# A minibinder for a DUF1795 domain, edit by edit

A tryptophan sits on a β-strand of the target, a DUF1795 domain-containing protein from Alphaproteobacteria, offering a broad aromatic surface to an incoming binder. The site around it includes small and hydrophobic strand residues, a helix bearing both kinds of charge, and several loops. All structures and binding effects described here came from computation, with no measurement behind them.

Target sequence: MYALQEGHLDLPTDWEDQSVNVFAPPGAKSQGLSLVVTREPLPPATDIRAYAEAEVKRMGKELKAFSLLARHPLEIGDQTIEAYEVRWKSDKGLVHQLLAAVEANGRALIFTATKPVDMAPALRDRLLAVIQSFRKA

Starting binder, 68 residues: MKDVAEEYRRFLRIFPFLLPYVPEAIEEMGLEEKTIEELEELAEKYEDKDPTLKFAIIAVLYEKKQRQ

Predicted complex (target, then binder):
Amino acid sequence: MYALQEGHLDLPTDWEDQSVNVFAPPGAKSQGLSLVVTREPLPPATDIRAYAEAEVKRMGKELKAFSLLARHPLEIGDQTIEAYEVRWKSDKGLVHQLLAAVEANGRALIFTATKPVDMAPALRDRLLAVIQSFRKA
Amino acid sequence: MKDVAEEYRRFLRIFPFLLPYVPEAIEEMGLEEKTIEELEELAEKYEDKDPTLKFAIIAVLYEKKQRQ
């Protein structure tokens, strides 16, 4: 039995859940403002904090004019992790993002909040609070 | 060789604002008509250059590999 927000499905037991969650404000004119949740396998003996730090370093190697603006400690359930506040330059302009990874059921659950222009501190703090509200089922 | 599904998910979370431009890039470059091998070669050529085009290549690769 697979649960959706709207109900349940009886999926074949060997099918993998390949879901990506995308959330955005309703009716908002702010193009690109979003929270995206992805799931990746977490390699054995890899601590989730090291996993997130490696990903931020990889982004710094790949993205133009990448800057790590801040590390924000978050308490998510019984985990202490850091959300990484980053900024870089796309062909469409400046991109401001928050990246946080949490271990859940042997996976890296990766939260990425994006605004394609500077993220005001009040918005950043609200998005950090959303990420910090995560609780394992 | 690389996990295309992982790369596709990385593009979705890093470049969500480029997603609306991906269908046009797919059509303009004829990506759906290319083989997996041709697409893999293109993805390596454009590794660090045009993220919209690379997103489009990865999206088509992901779809084609799902059908194998």

The tryptophan is the target's Trp88. In the starting model, the binder's first helix met it with Ile14, Phe15 and Phe17, while Arg9, Arg10 and Arg13 paired with target glutamates. Each trial edited the current lead, initially this starting binder, and was compared with it.

## The charged side of the first helix

Modeling suggested that, with serine in place of Arg9 and glutamine in place of Arg13, the binder lost affinity for the target. The variant could not be placed reliably. Arg9 had touched the target's Val20 and formed a salt bridge with its Glu40. Arg13 had lain across the target's Val36, Thr38, Ile110 and Thr112 while pairing with Glu55. Arginine offers both a long stem for packing and a charged tip, which these shorter, neutral replacements probably could not match.

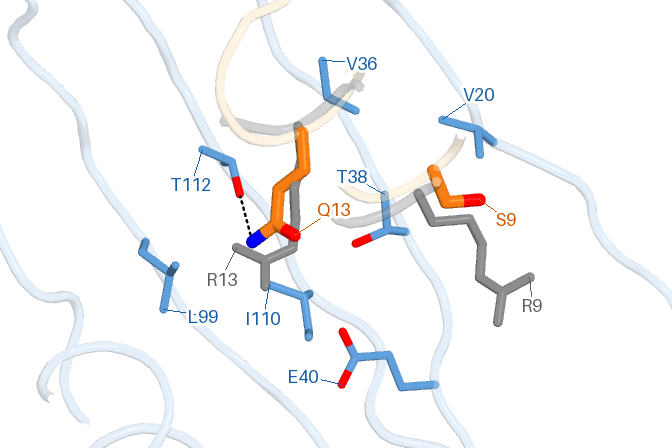
Serine at 9 and glutamine at 13 near the target's Val20, Thr38 and Glu40, with old side chains gray, new ones orange and target residues blue. In every panel, a dashed line is a polar contact in that particular model; the text goes by what most predictions agree on, which may be fewer bonds.

With glutamate in place of Leu12 and tyrosine in place of Arg13, predicted binding was far worse, and the binder's position was uncertain. Leu12 had rested against the target's Val20, a nonpolar neighbor poorly suited to an acid. Tyrosine could not reproduce the salt bridge to the target's Glu55. Either edit could have been responsible.

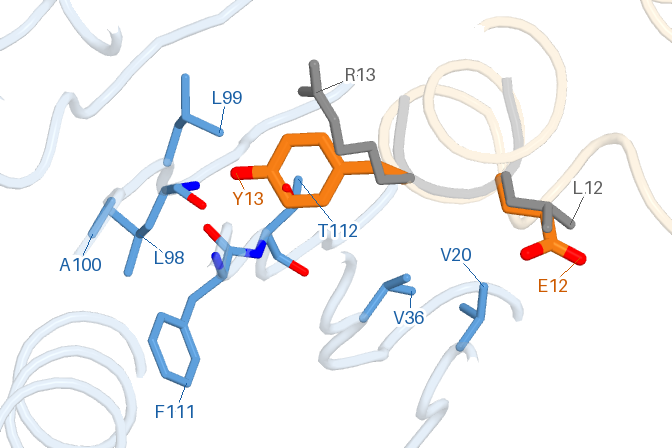
Glutamate at 12 and tyrosine at 13, overlaid on the earlier pose, near the target's Val20, Val36 and Thr112.

The variant with alanine in place of Glu6, alanine in place of Phe11 and asparagine in place of Asp50 was a stronger predicted binder, and it became the current lead. Glu6 had sat near the target's Glu40, so alanine plausibly relieved a repulsion. Neutral Asn50, in a binder loop, now grazed the target's acidic Asp91, while position 11 made no lasting contact before or after.

Elsewhere, the binder's Pro51 settled against the target's Asp91, and Phe17 reached its Pro116. The binder's Pro16 moved from the target's Thr114 to Val36, which Arg13 left. No single edit could be credited.

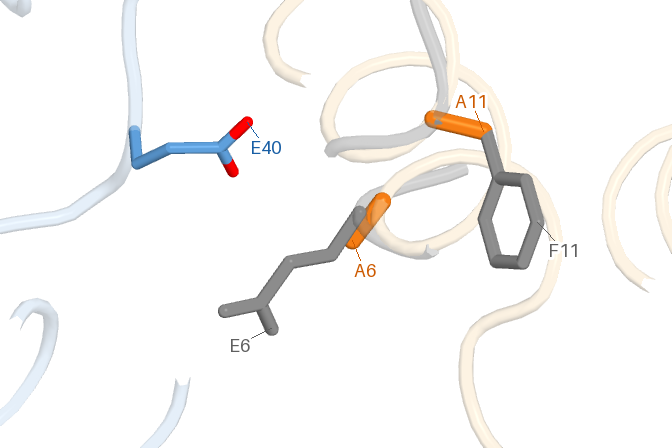
Alanines at 6 and 11, shown with the target's Glu40.

## The hydrophobic patch and its borders

Substituting isoleucine in place of Arg13, valine in place of Phe15 and serine in place of Lys54 sharply reduced predicted affinity and left no trustworthy model of the complex. Isoleucine could not pair with the target's Glu55, and valine was probably too small to cover its Leu63 and Trp88 as Phe15 had. Lys54, on the third helix, had only brushed the target's Glu62.

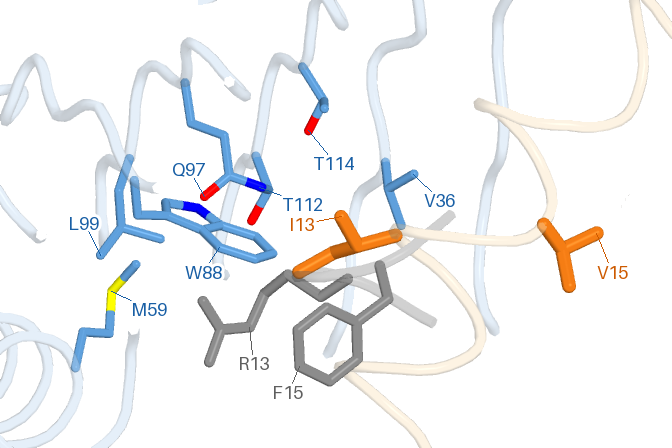
Isoleucine at 13 and valine at 15 among the target's Val36, Met59, Trp88 and Thr112.

The models suggested that, given arginine in place of Glu7, tyrosine in place of Arg10 and leucine in place of Ile14, the binder lost much of its affinity. Position 7 gave up its salt bridge to the target's Arg58. Tyr10 still lay against Arg58, but made only hydrogen bonds to the target's Glu55 and Glu62, where arginine had formed salt bridges. Leu14 kept the backbone hydrogen bond to the target's Gln97 but traded Leu63 and Trp88 for Met59. The binder's Arg9 also lost its salt bridge, and a new hydrogen bond from Arg13 to the target's Thr112 evidently did not compensate.

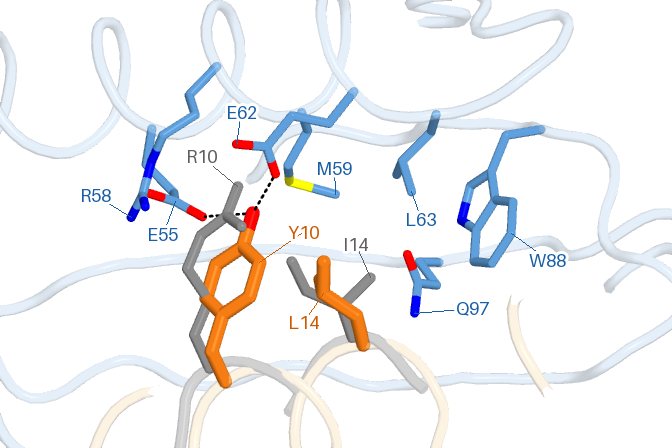
Tyrosine at 10 and leucine at 14 beside the target's Glu55, Arg58, Met59 and Glu62.

With aspartate in place of Arg9, glutamine in place of Leu18 and glutamate in place of Pro51, modelled binding was much worse, and no dependable arrangement emerged. The new acids occupied positions that had faced the target's Glu40 and Asp91, suggesting repulsion. Glutamine also made a more polar partner for the target's Lys92, against which Leu18 had rested.

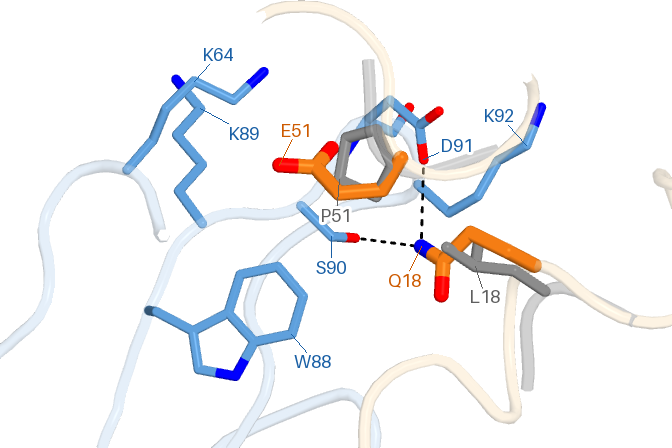
Glutamine at 18 and glutamate at 51 near the target's Trp88, Asp91 and Lys92.

The variant with isoleucine in place of Ala5 and leucine in place of Phe15 was a weaker predicted binder. Position 5 skimmed the target's Gln18 either way. Leu15 still met the target's Trp88 but no longer reached Leu63, suggesting that the aromatic ring's breadth mattered. The binder's Ile14 also slipped off Trp88, and Arg9 lost its salt bridge.

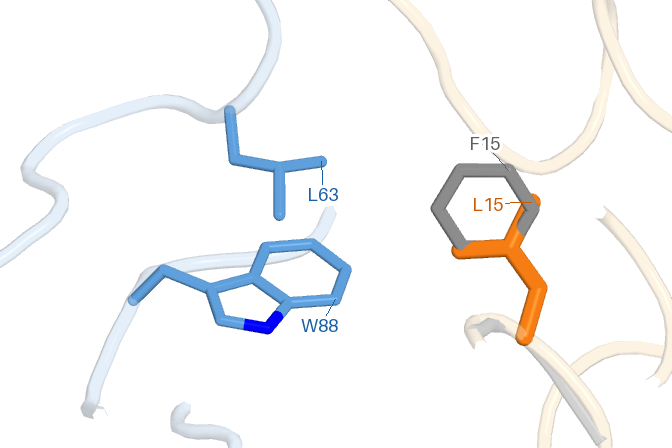
Leucine at 15 with the target's Leu63 and Trp88.

Putting leucine in place of Glu7, lysine in place of Arg10 and isoleucine in place of Phe15 greatly reduced computed affinity, leaving the binding geometry unresolved. Leucine could not form a salt bridge with the target's Arg58, and isoleucine removed the ring beside its Trp88. Lysine kept the charge, but its compact tip may span the target's Glu55 and Glu62 less readily than arginine's broad one.

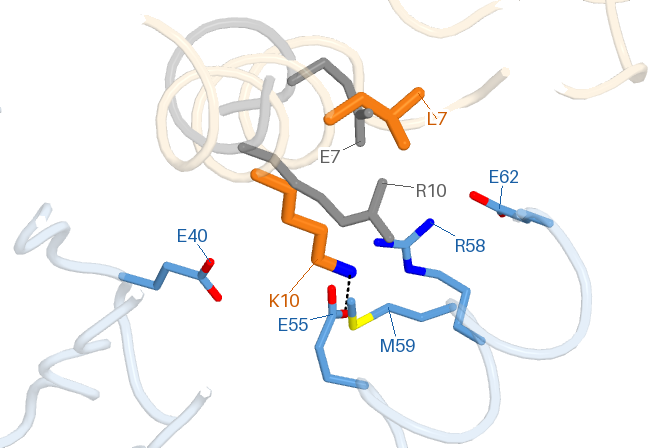
Leucine at 7 and lysine at 10 near the target's Glu55, Arg58 and Glu62.

## The target's strands and helix

Modeling indicated that, with lysine in place of Arg13, methionine in place of Phe17 and arginine in place of Pro51, the binder lost affinity. Lys13 held on to the target's Thr38, Ile110 and Glu55 and added a salt bridge to Glu40, though it lost Thr112. A long, positive side chain thus seemed able to do part of arginine's job.

Met17 kept the target's Val95 and Pro116 but gave up Trp88, Ser90 and Thr114, presumably for want of a flat ring. Arg51 made backbone-mediated hydrogen bonds with the target's Glu62 and Asp91, while the binder's Glu7 and Arg9 lost their salt bridges.

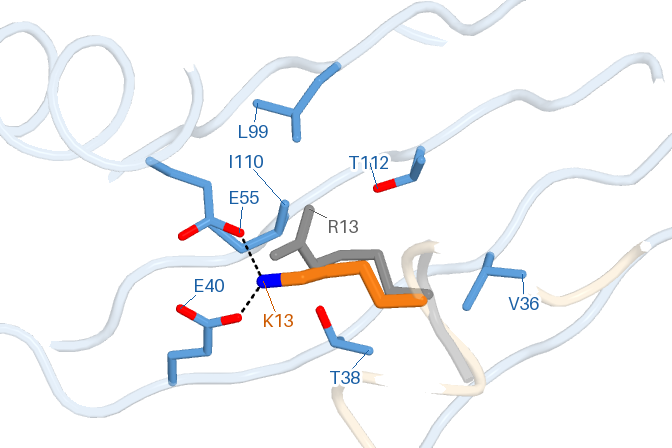
Lysine at 13 among the target's Thr38, Glu40, Glu55 and Ile110.

With tyrosine in place of Ala6, aspartate in place of Glu7 and phenylalanine in place of Tyr21, predicted binding was essentially unaffected, and the current lead stayed. The shorter Asp7 no longer reached the target's Arg58, but Tyr6 hydrogen-bonded to that arginine and leaned on the target's Glu40, possibly offsetting the loss. Phe21 met the target's Lys92 as tyrosine had, suggesting the hydroxyl was dispensable.

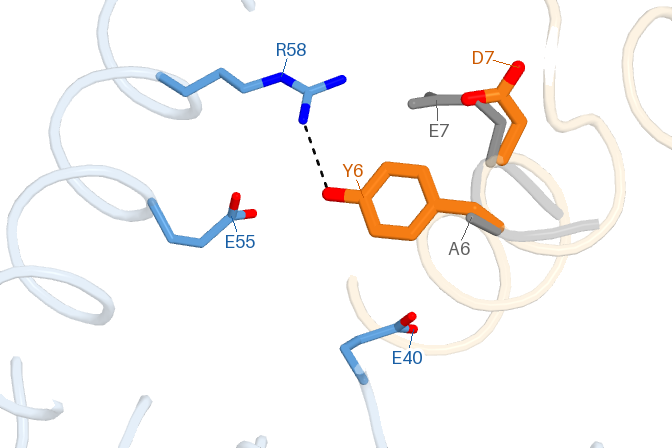
Tyrosine at 6 and aspartate at 7 with the target's Glu40, Glu55 and Arg58.

The variant with glutamine in place of Arg13, lysine in place of Ile14 and glutamate in place of Thr52 was a far weaker predicted binder, with no reliable placement. It removed the charge paired with the target's Glu55 and introduced one at a position facing hydrophobic Leu63 and Trp88. Thr52 had hydrogen-bonded to the target's Asp91, which glutamate would be expected to repel.

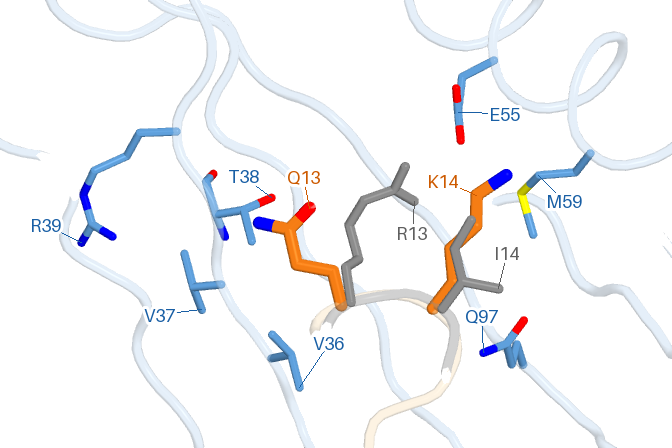
Glutamine at 13 and lysine at 14, overlaid on the earlier pose, near the target's Thr38, Glu55 and Met59.

## The Asp91 loop and the neighboring patch

Substituting aspartate in place of Tyr21 and asparagine in place of Thr52 steeply reduced predicted affinity, and the complex could not be modelled with confidence. Aspartate might have attracted the target's Lys92, but it removed the ring that had lain against that residue. Asparagine, though polar, may not have reproduced threonine's hydrogen-bond geometry with the target's Asp91.

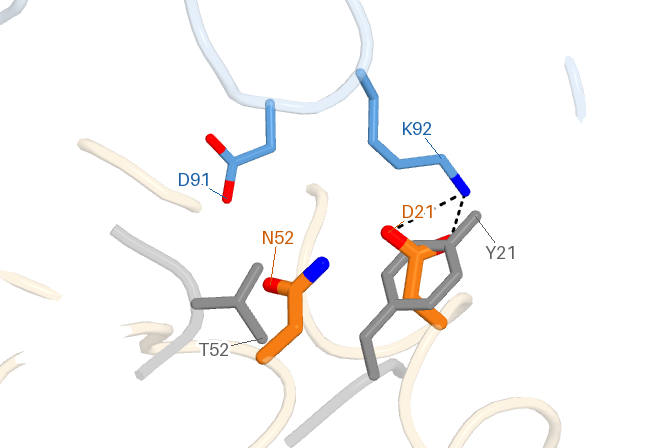
Aspartate at 21 and asparagine at 52 beside the target's Asp91 and Lys92.

The calculations suggested that, with leucine in place of Ile14, arginine in place of Pro16 and tyrosine in place of Phe17, the binder lost a great deal of affinity. Its location on the target was uncertain. Arginine brought bulk and charge where proline had touched the target's Val36. Tyrosine added a hydroxyl to a ring enclosed by the target's Trp88, Val95 and their neighbors. Crowding was plausible, though the reshaped side chain at 14 was also a suspect.

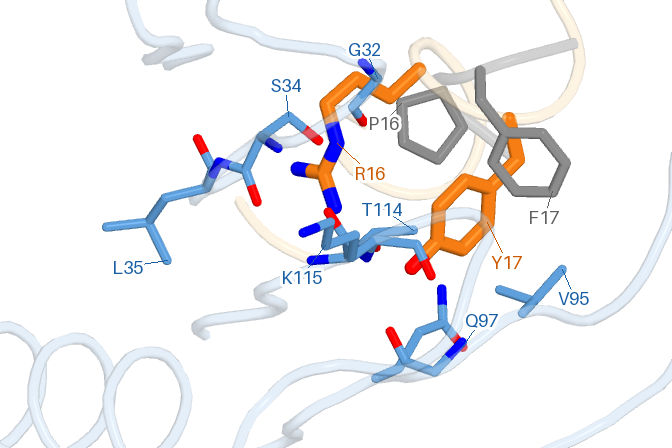
Arginine at 16 and tyrosine at 17, overlaid on the earlier pose, near the target's Ser34, Val95 and Thr114.

With methionine in place of Arg10 and leucine in place of Ile14, computed binding was far worse. Met10 only grazed the target's Arg58 and formed no salt bridges with Glu55 or Glu62. Leu14 again shifted to the target's Met59 while keeping its backbone bond to Gln97. The binder's Glu7 lost its pairing with the target's Arg58, and Arg13 now sat near that like charge. The disrupted charge network was a likely cause, although leucine's share could not be separated.

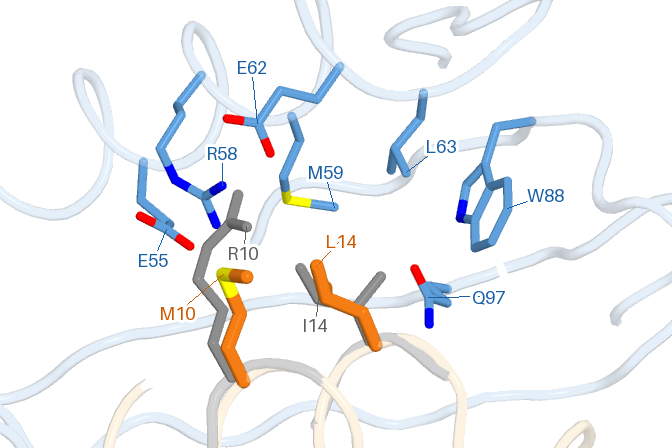
Methionine at 10 and leucine at 14 near the target's Glu55, Arg58, Met59 and Glu62.

The variant with histidine in place of Arg13 and asparagine in place of Ile14 was a much weaker predicted binder and found no well-defined position. Histidine, shorter and mostly neutral, was an unlikely substitute in the salt bridge to the target's Glu55. Asparagine put a polar amide where isoleucine had met the target's Leu63 and Trp88.

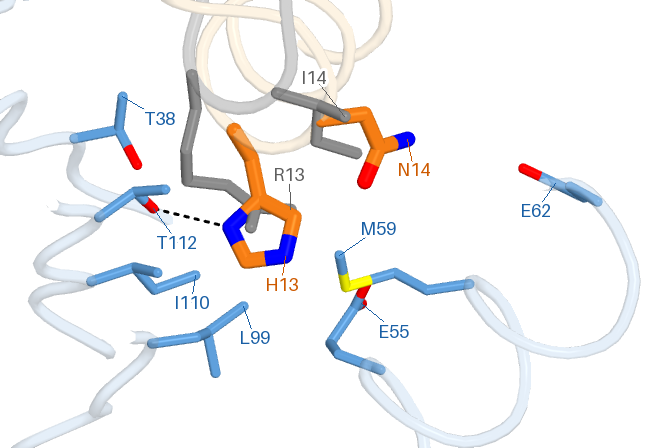
Histidine at 13 and asparagine at 14 among the target's Thr38, Glu55, Met59 and Ile110.

Placing methionine in place of Ile14 and glycine in place of Leu18 markedly reduced modelled affinity, again without a credible pose. Methionine stayed hydrophobic but lacked isoleucine's compact, branched shape. Glycine removed the side chain that had met the target's Lys92 and may also have loosened the binder's helix.

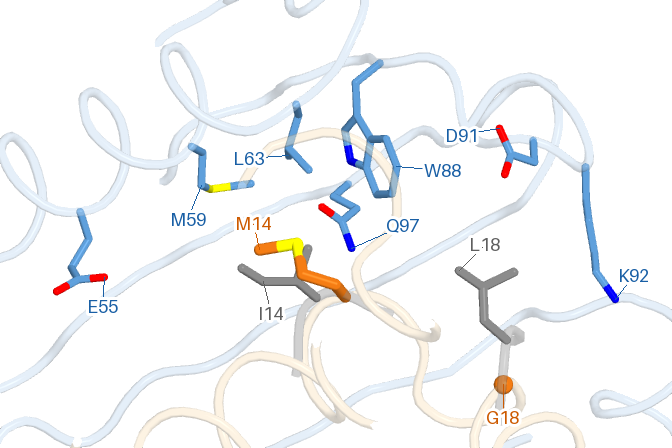
Methionine at 14 and glycine at 18 near the target's Leu63, Trp88 and Lys92.

## Around the target's Val36 and Glu62

Modeling suggested that, with histidine in place of Pro16 and glycine in place of Asp48, the binder gained affinity, and this variant became the current lead. His16 kept the contact with the target's Val36 and extended to Val22, apparently covering more of the sheet. Asp48, on the second helix, had just reached the target's Glu62 and Lys64. Glycine removed that acid and formed a backbone-to-backbone hydrogen bond with Glu62.

The binder's Arg10, Glu47 and Pro51 gained packing with the target's Glu55, Glu62 and Trp88, respectively. Arg9 left the target's Val20 and Ile14 left its Leu63, so those contacts seemed expendable here.

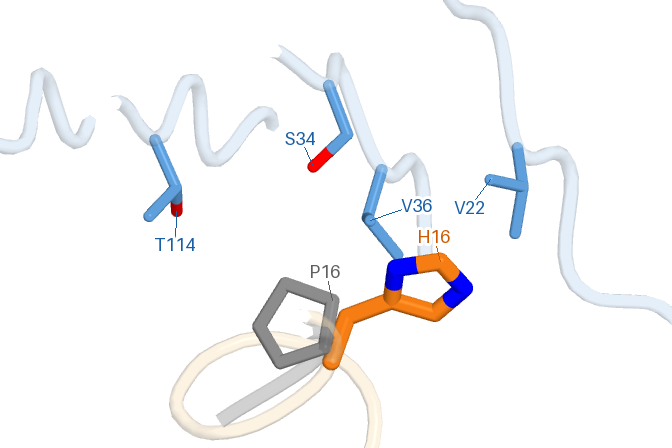
Histidine at 16 with the target's Val22, Ser34, Val36 and Thr114.

With glutamate in place of Met29, isoleucine in place of Glu47 and tyrosine in place of Lys54, predicted binding was better, and all of these edits were carried forward. Glu47 had pressed against the target's Glu62, acid against acid. Isoleucine kept the packing without the like charge, the most evident explanation, although it was never tried alone. Neither Glu29 nor Tyr54 made a persistent target contact, so the contacts left their roles unexplained.

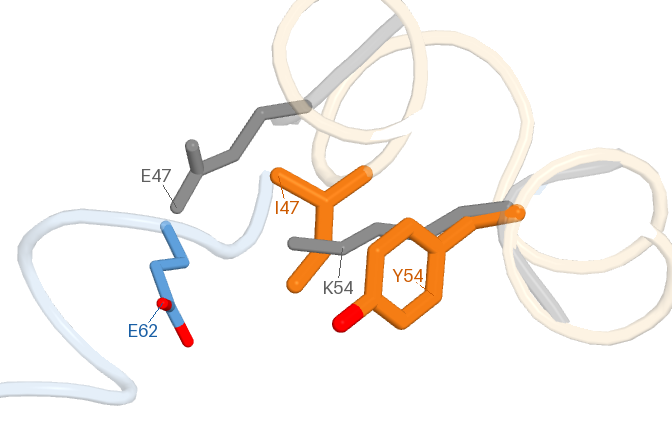
Isoleucine at 47 and tyrosine at 54, shown with the target's Glu62.

## The resulting interface

That variant was the best overall, predicted to bind far better than the start and with a confidently modelled interface. It carried Ala6, Ala11, His16, Glu29, Ile47, Gly48, Asn50 and Tyr54.

Final binder: MKDVAAEYRRALRIFHFLLPYVPEAIEEEGLEEKTIEELEELAEKYIGKNPTLYFAIIAVLYEKKQRQ

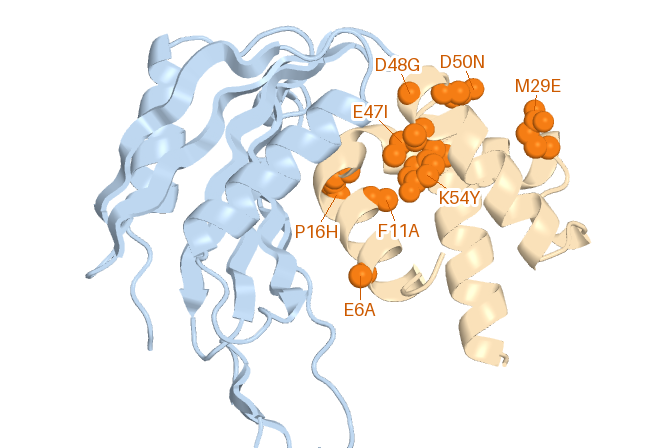
The whole final complex, with the target pale blue, the binder pale orange and side chains that differ from the start as orange spheres.

## What this target wants

Because edits always came in groups, preferences at individual positions remain inferences. The predictions favored arginines at binder positions 9, 10 and 13, facing the target's Glu40, Glu55 and Glu62, with Arg13 also lying across the sheet. Glu7 paired with the target's Arg58, though that bridge appeared replaceable.

At the hydrophobic patch, the models favored isoleucine at binder position 14, beside the target's Met59 and Gln97, and phenylalanines at 15 and 17 against its Trp88. Histidine at 16 suited the target's Val22 and Val36. The target's Lys92 was met by Leu18 and an aromatic ring at 21, and its Asp91 by Asn50, Pro51 and the hydrogen bonds of Thr52.

The predictions argued against neutralizing the arginines, shrinking the aromatic rings, or putting polar side chains at 14. They also disfavored acids facing the target's Glu40, Glu62 and Asp91: every predicted gain included the removal of a binder acid from that acidic rim.